Tuning a nanobody against a Shimia DUF6455 protein

The target is a DUF6455 domain-containing protein from Shimia, possibly just one domain of it. Its site is mainly helical and largely hydrophobic, edged by charged residues and the start of the chain. All structures and outcomes here are computed, and none is measured in an experiment.

Target sequence: MPDIAKMKRHASLVDTAAARLGIDLEEQALSGALRFDEISDAVLKCMSCTNPDDCAHWLSRNEPVAESPPVYCRNKSLMRRLKEVPA

Starting nanobody: EVQLQASGGGLVQAGGSLRLSCAASGSGFIVLSMAWYRQSPGKERELVAKSVIDLKFYADSVKGRFTISNDAAKNTVDLQMNSLKPEDTAVYYCNAAYLEKDGGYDIKSGVWGQGTQVTVSS

Co-folded model of the target and the binder:
Amino acid sequence: MPDIAKMKRHASLVDTAAARLGIDLEEQALSGALRFDEISDAVLKCMSCTNPDDCAHWLSRNEPVAESPPVYCRNKSLMRRLKEVPA
Amino acid sequence: EVQLQASGGGLVQAGGSLRLSCAASGSGFIVLSMAWYRQSPGKERELVAKSVIDLKFYADSVKGRFTISNDAAKNTVDLQMNSLKPEDTAVYYCNAAYLEKDGGYDIKSGVWGQGTQVTVSS
């Protein structure tokens, strides 16, 4: 069975990575641009990431909004799609 | 087979509080999300609040008044409803999505509890 603590860590990573890219997951989900099952899927994909510590370090830096996620991110396509919806 | 049991509804005066609880039971599953929806007569069911792997989402009409919380050890989700208004009167339903013990990536959804009536009098 999947590790609940790992699932929670990766949910935080997905949410924080989206925010670093300028994506508000709540706004996207409530508007219908993002299905809730896509959020669950994104977290599960993130759990298979080989570079979670590098991602966490990238996210811990106090830097401006990024244009793209790290090249290893399993959710690149999702993040790119969600960035296309903006202002 | 995941079964959902909702409880905690009732009659309350406007401005009052209620706490709803939803428990998932069965064997060999991990709950990924639990949500509360509500439906008034003649209206479509609407999302109230949802917890997706600790990420919390609220309908605009309830933000600041309702709080969803979960206990992963007990597979429960609670909805604390404060500052209740007559327009919050509805049947409240809980909903869940989960992974099965032997499953791969496939998420099972569409599991609903029985409704619990919340009535807010003015």

Numbering runs sequentially along each chain, without an antibody scheme. At the start, the binder's CDR2 loop makes most of the contacts, reaching from target Met7 and Ala11 across to Phe36 and Ile39. Each trial is compared with the reference, the best design so far, and every swap is in the binder.

With the starting design as the baseline, p.Leu32Pro plus p.Ile53Leu sharply lowers predicted affinity. Binder Leu32, in CDR1, grazes target Met7 and Ser40, while Ile53, in CDR2, rests against target Met7, Ala11 and Val43. The variant has no reliable pose. Proline restricts the backbone and leucine branches differently from isoleucine, so either could be responsible.

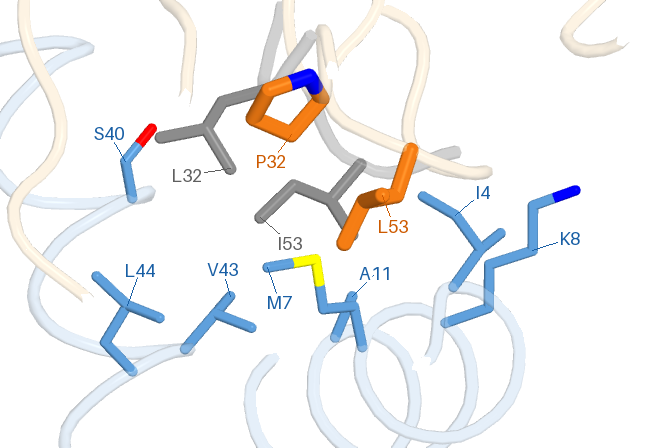
Swaps p.Leu32Pro and p.Ile53Leu near target Met7, Ala11 and Val43, with old side chains gray, new ones orange and target residues blue. Each close-up shows one of several predicted models, with close polar atoms joined by dashes; the description keeps to bonds found in a majority of the models.

When you put p.Leu32Arg into the binder, predicted affinity falls steeply. Where leucine makes only glancing contact, arginine presses against target Ser40 and hydrogen-bonds to it. The contacts alone do not explain the loss, though a bulky charge beside hydrophobic surface may cost more than the bond repays.

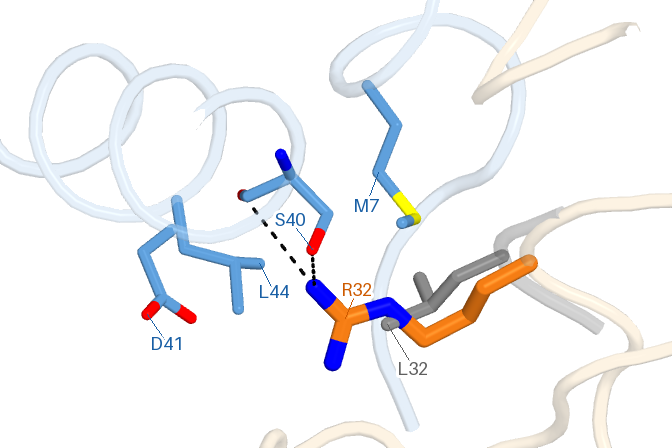
Swap p.Leu32Arg with target Met7, Ser40, Asp41 and Leu44.

Assessed with p.Leu32Val and p.Asp54Trp, the binder is predicted to underperform the reference badly, and it cannot be placed with confidence. Valine shortens position 32, while tryptophan replaces a CDR2 acid lying against target Lys8 with a large, uncharged ring. Their effects cannot be separated.

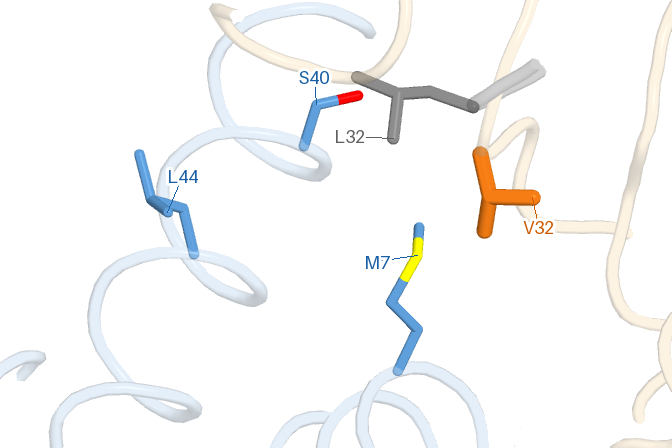
Swap p.Leu32Val with target Met7, Ser40 and Leu44.

Against the reference, p.Asp106Glu keeps predicted affinity near baseline. Neither acid touches the target consistently from this CDR3 position, so one more methylene probably has little to act on.

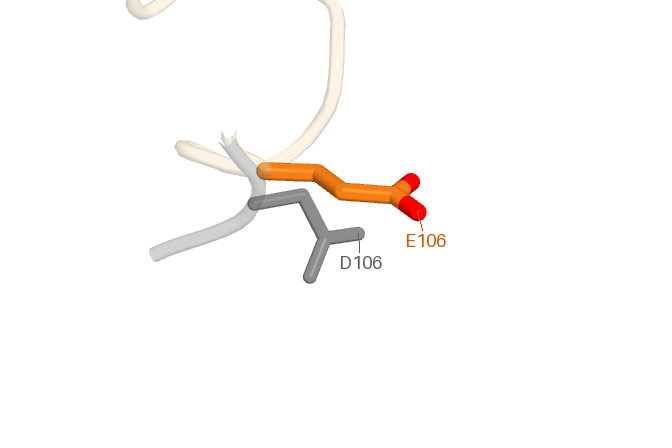
Swap p.Asp106Glu, with no target residue near enough to draw.

When you introduce p.Val52Ile, predicted affinity rises. In CDR2, valine contacts target Phe36, Ile39 and Ser40; isoleucine keeps the two hydrophobic partners, and its extra carbon may fit them more snugly. Binder Leu32, Ile53 and Tyr105 also gain packing on target Met7, Lys8 and Pro2, respectively, while binder Phe57 loses target Ala29. This design becomes the reference.

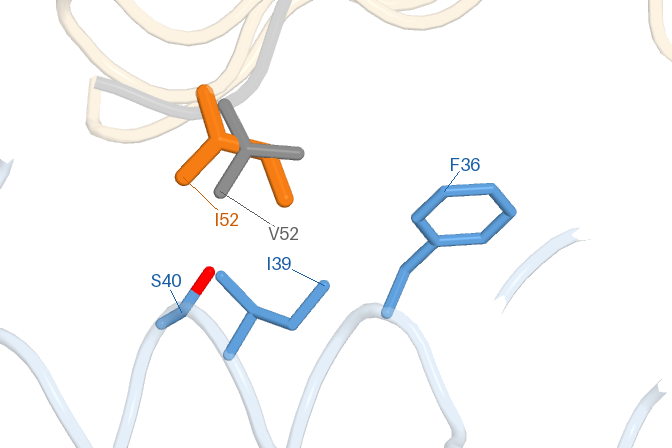
Swap p.Val52Ile with target Phe36, Ile39 and Ser40.

Tested with p.Glu100Leu, the binder is predicted to perform much like the reference. Neither side chain has a stable target contact from this CDR3 position, which may explain why removing the charge matters little. Binder Leu32 loses its packing on target Met7, and the swap is not kept.

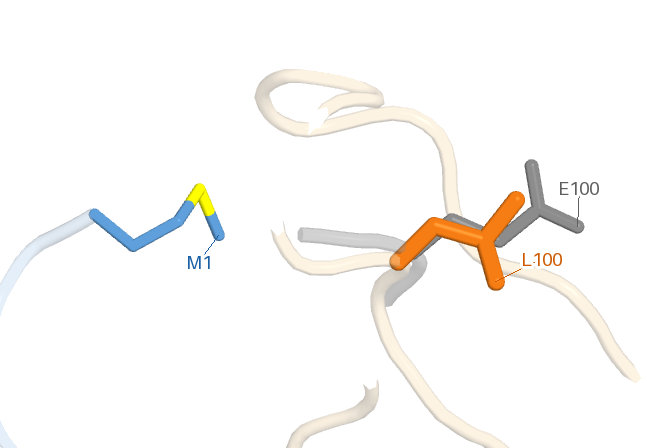
Swap p.Glu100Leu with target Met1.

Relative to the reference, p.Ile52Phe greatly lowers predicted affinity and leaves the pose uncertain. Isoleucine sits against target Phe36 and Ile39. Phenylalanine is hydrophobic too, but its rigid ring is probably too large for a space that accommodates valine and isoleucine.

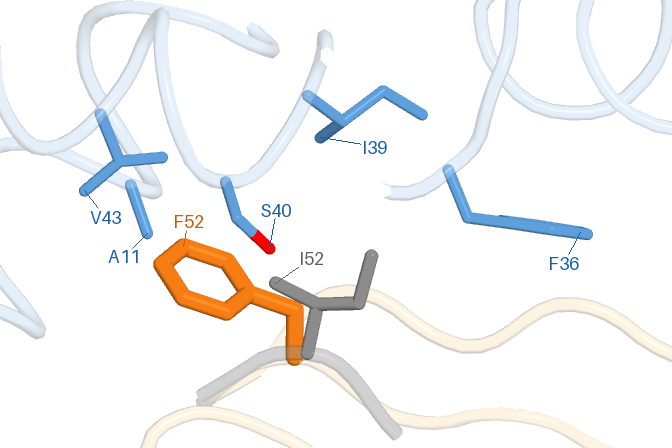
Swap p.Ile52Phe overlaid on the earlier pose, with target Phe36, Ile39 and Val43.

When you combine p.Phe57Trp and p.Tyr105Gln, predicted affinity drops sharply, and no dependable pose emerges. Binder Phe57, in CDR2, lies against target Leu25, Glu26, Phe36 and Ile39, while Tyr105, in CDR3, meets target Pro2. The larger ring at 57 could crowd its neighbors, but the ring lost at 105 could also contribute.

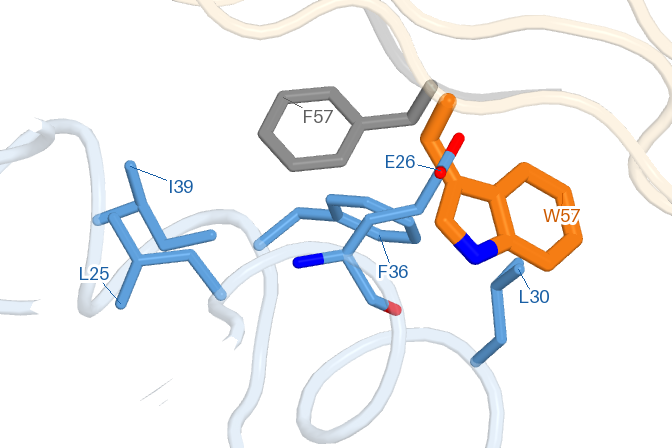
Swap p.Phe57Trp overlaid on the earlier pose, with target Leu25, Glu26, Phe36 and Ile39.

Assessed with p.Lys50Tyr and p.Leu99Phe, the binder is predicted to fall far short of the reference. Its CDR2 Lys50 rests on target Phe36, and its CDR3 Leu99 on target Leu44. The variant has no trustworthy placement, perhaps because one or both of the new rings are too bulky.

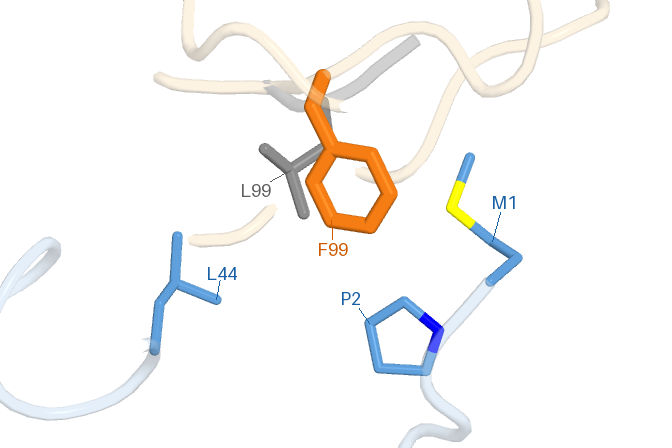
Swap p.Leu99Phe overlaid on the earlier pose, with target Met1, Pro2 and Leu44.

With the reference as the baseline, p.Leu32Ala plus p.Ile53Val markedly lowers predicted affinity, leaving no convincing pose. Both original side chains contact target Met7, and binder Ile53 also reaches target Lys8, Ala11 and Val43. Trimming both may leave this hydrophobic patch underfilled, though each swap's share is unknown.

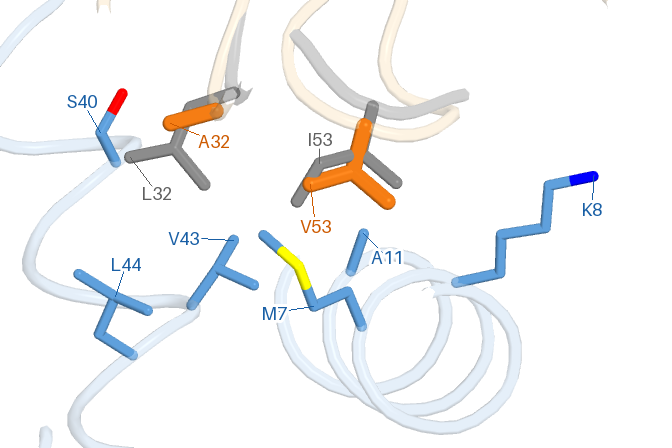
Swaps p.Leu32Ala and p.Ile53Val with target Met7, Lys8, Ala11 and Val43.

When you put p.Tyr105Ser into the binder, predicted affinity holds. Tyrosine's packing on target Pro2 gives way to a faint contact between serine and target Leu44. The ring apparently contributes little in this design, and the reference stays unchanged.

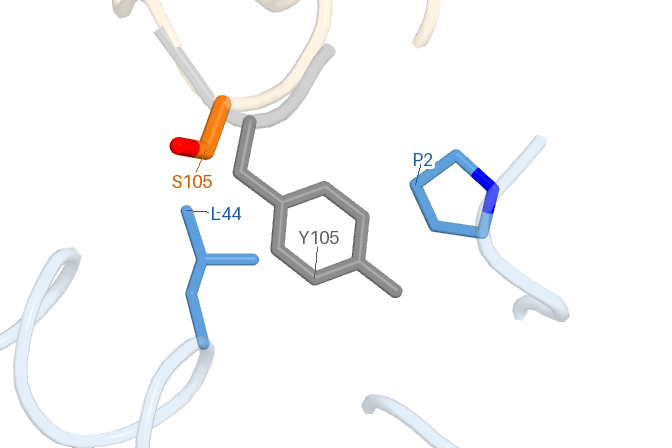
Swap p.Tyr105Ser with target Pro2 and Leu44.

Tested with p.Leu55Ser, the binder is predicted to do far worse than the reference, with its position unresolved. Binder Leu55, in CDR2, covers target Ala11 and Asp15. A small, polar serine probably cannot replace that cover, suggesting that this site needs hydrophobic bulk despite the nearby acid.

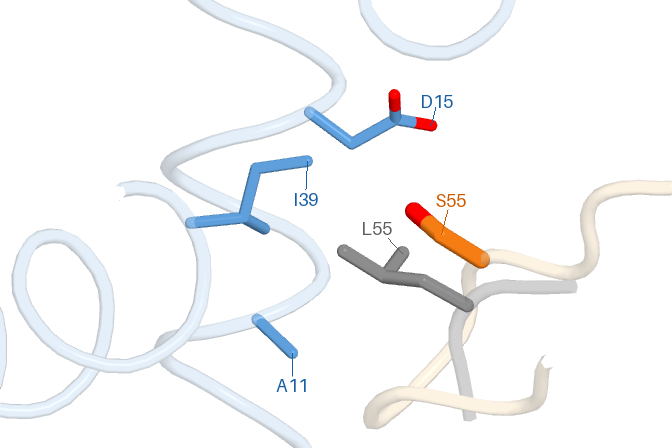
Swap p.Leu55Ser overlaid on the earlier pose, with target Ala11, Asp15 and Ile39.

Against the reference, p.Phe57Met plus p.Ile107Thr lowers predicted affinity by a wide margin, and the pose is unreliable. Methionine removes the flat ring beside target Phe36 and Ile39. Threonine puts a hydroxyl where CDR3's Ile107 meets target Ser40 and Leu44. Either could weaken hydrophobic packing.

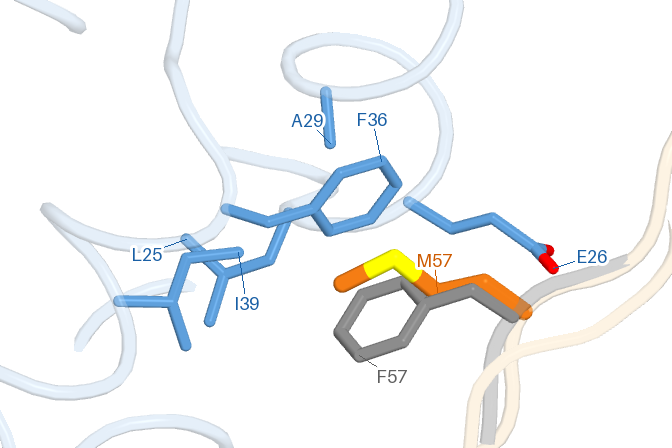
Swap p.Phe57Met overlaid on the earlier pose, with target Leu25, Glu26, Phe36 and Ile39.

When you introduce p.Leu99Met, predicted affinity rises. Leucine contacts only target Leu44, whereas methionine also reaches Pro2 and Met7, plausibly because it is longer and more flexible. Binder Tyr105 gains a hydrogen bond to the backbone of target Asp3, and binder Asp54 a salt bridge with target Lys8. Binder Ile30 shifts from target Met1 to Ile4, while binder Leu32 and Ile52 lose target Met7 and Ile39, respectively. This design becomes the reference.

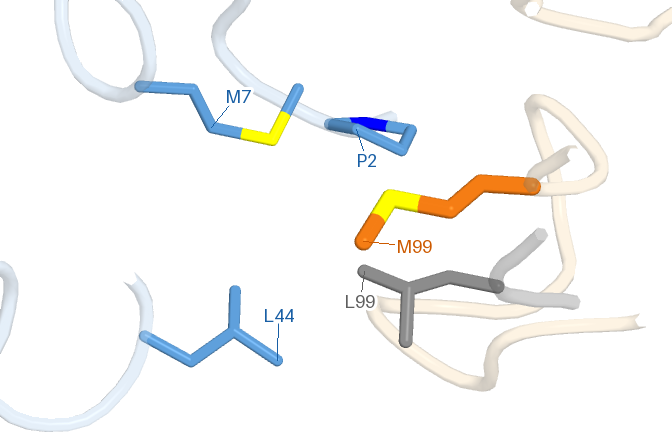
Swap p.Leu99Met with target Pro2, Met7 and Leu44.

Assessed with p.Tyr58Ser and p.Glu100Leu, the binder is predicted to outperform the reference. In CDR2, position 58 keeps its backbone hydrogen bond to target Glu26, and position 100 only brushes target Pro2 before and after. Binder Ile52 regains target Ile39, but the salt bridge to target Lys8 disappears, as does binder Phe57's contact with target Leu25. These shifts do not clearly explain the gain. Leucine at 100 is neutral in an earlier background, but neither swap is isolated in this one. Both enter the reference.

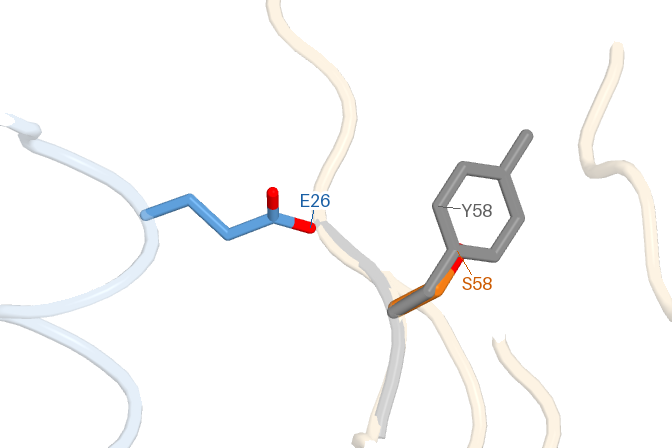
Swap p.Tyr58Ser with target Glu26.

With this reference as the baseline, p.Tyr105Gly steeply lowers predicted affinity. Binder Tyr105 by now packs against target Pro2, Met7, Leu44 and Met47 and hydrogen-bonds to the Asp3 backbone; glycine keeps no lasting contact. Binder Ile52 gains target Ser40, but binder Ile30 loses target Ile4, Met99 loses target Met7, and Lys101 loses its backbone bond to target Met1. Serine is tolerated earlier, so the ring may matter only once it is this well engaged, or glycine may loosen the loop.

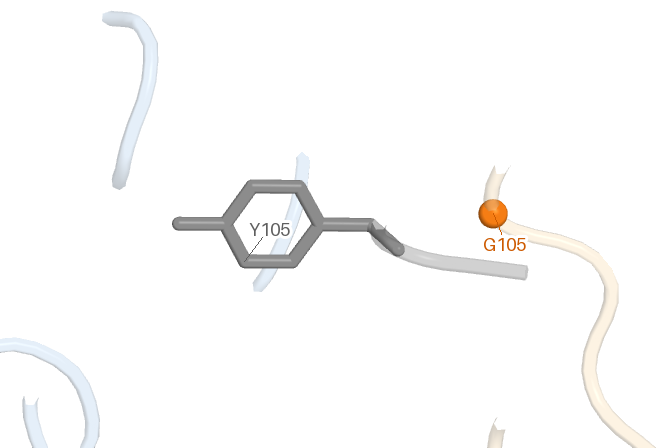
Swap p.Tyr105Gly, with the old binder overlaid on the new pose and no target residue near enough to draw.

When you combine p.Ile52Leu and p.Phe57Trp, predicted affinity falls heavily, and the binder has no credible placement. Both original residues contact target Phe36 and Ile39, with binder Phe57 also reaching target Glu26 and Ala29. Changed branching or a larger ring could spoil this shared fit; neither is tested alone.

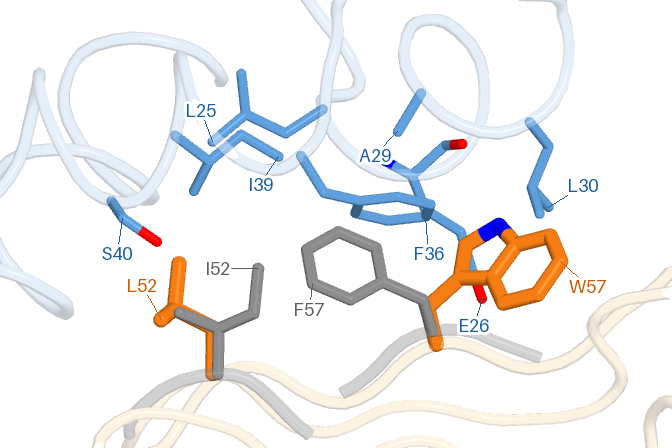
Swaps p.Ile52Leu and p.Phe57Trp overlaid on the earlier pose, with target Glu26, Ala29, Phe36 and Ile39.

The best design overall carries p.Val52Ile, p.Tyr58Ser, p.Leu99Met and p.Glu100Leu. It is predicted to bind far better than the starting design, and its modelled interface is confident.

Final sequence: EVQLQASGGGLVQAGGSLRLSCAASGSGFIVLSMAWYRQSPGKERELVAKSIIDLKFSADSVKGRFTISNDAAKNTVDLQMNSLKPEDTAVYYCNAAYMLKDGGYDIKSGVWGQGTQVTVSS

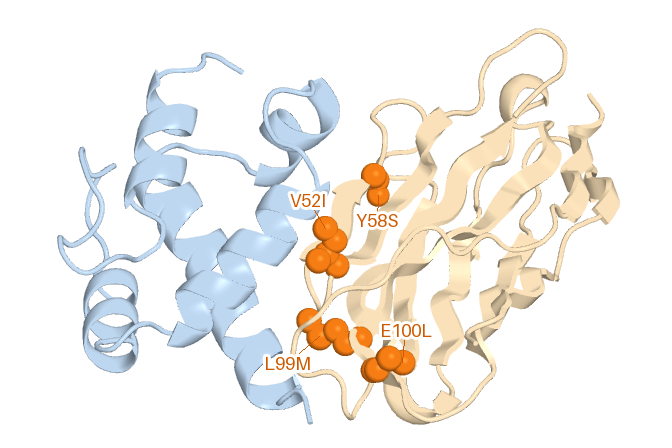
The final complex, with the target pale blue, the binder pale orange and side chains that differ from the start as orange spheres.

For this target, the predictions favor closely fitted hydrophobic side chains in CDR2. Target Phe36 and Ile39 are best served by isoleucine at binder position 52, alongside Phe57, Leu47 and Lys50. The surface around target Met7, Ala11 and Val43 suits binder Ile53, with Leu55 covering target Ala11 and Asp15. The case for Lys50, Ile53 and Phe57 rests on contacts and paired swaps, so it is less certain.

In CDR3, the predictions favor flexible methionine at 99 and tyrosine at 105, both spanning target Pro2, Met7 and Leu44. Polar contacts complete the interface: target Glu26 pairs with binder Lys63 and the backbone at 58, while the backbones of target Met1 and Asp3 bond to binder Lys101 and Tyr105. Binder positions 58, 100 and 106 appear to tolerate change.

The predictions argue against arginine at binder position 32, a phenylalanine ring at 52, serine at 55 and glycine at 105. Every variant that replaces binder Leu32 or Phe57 also fares much worse, so keeping both is the cautious choice.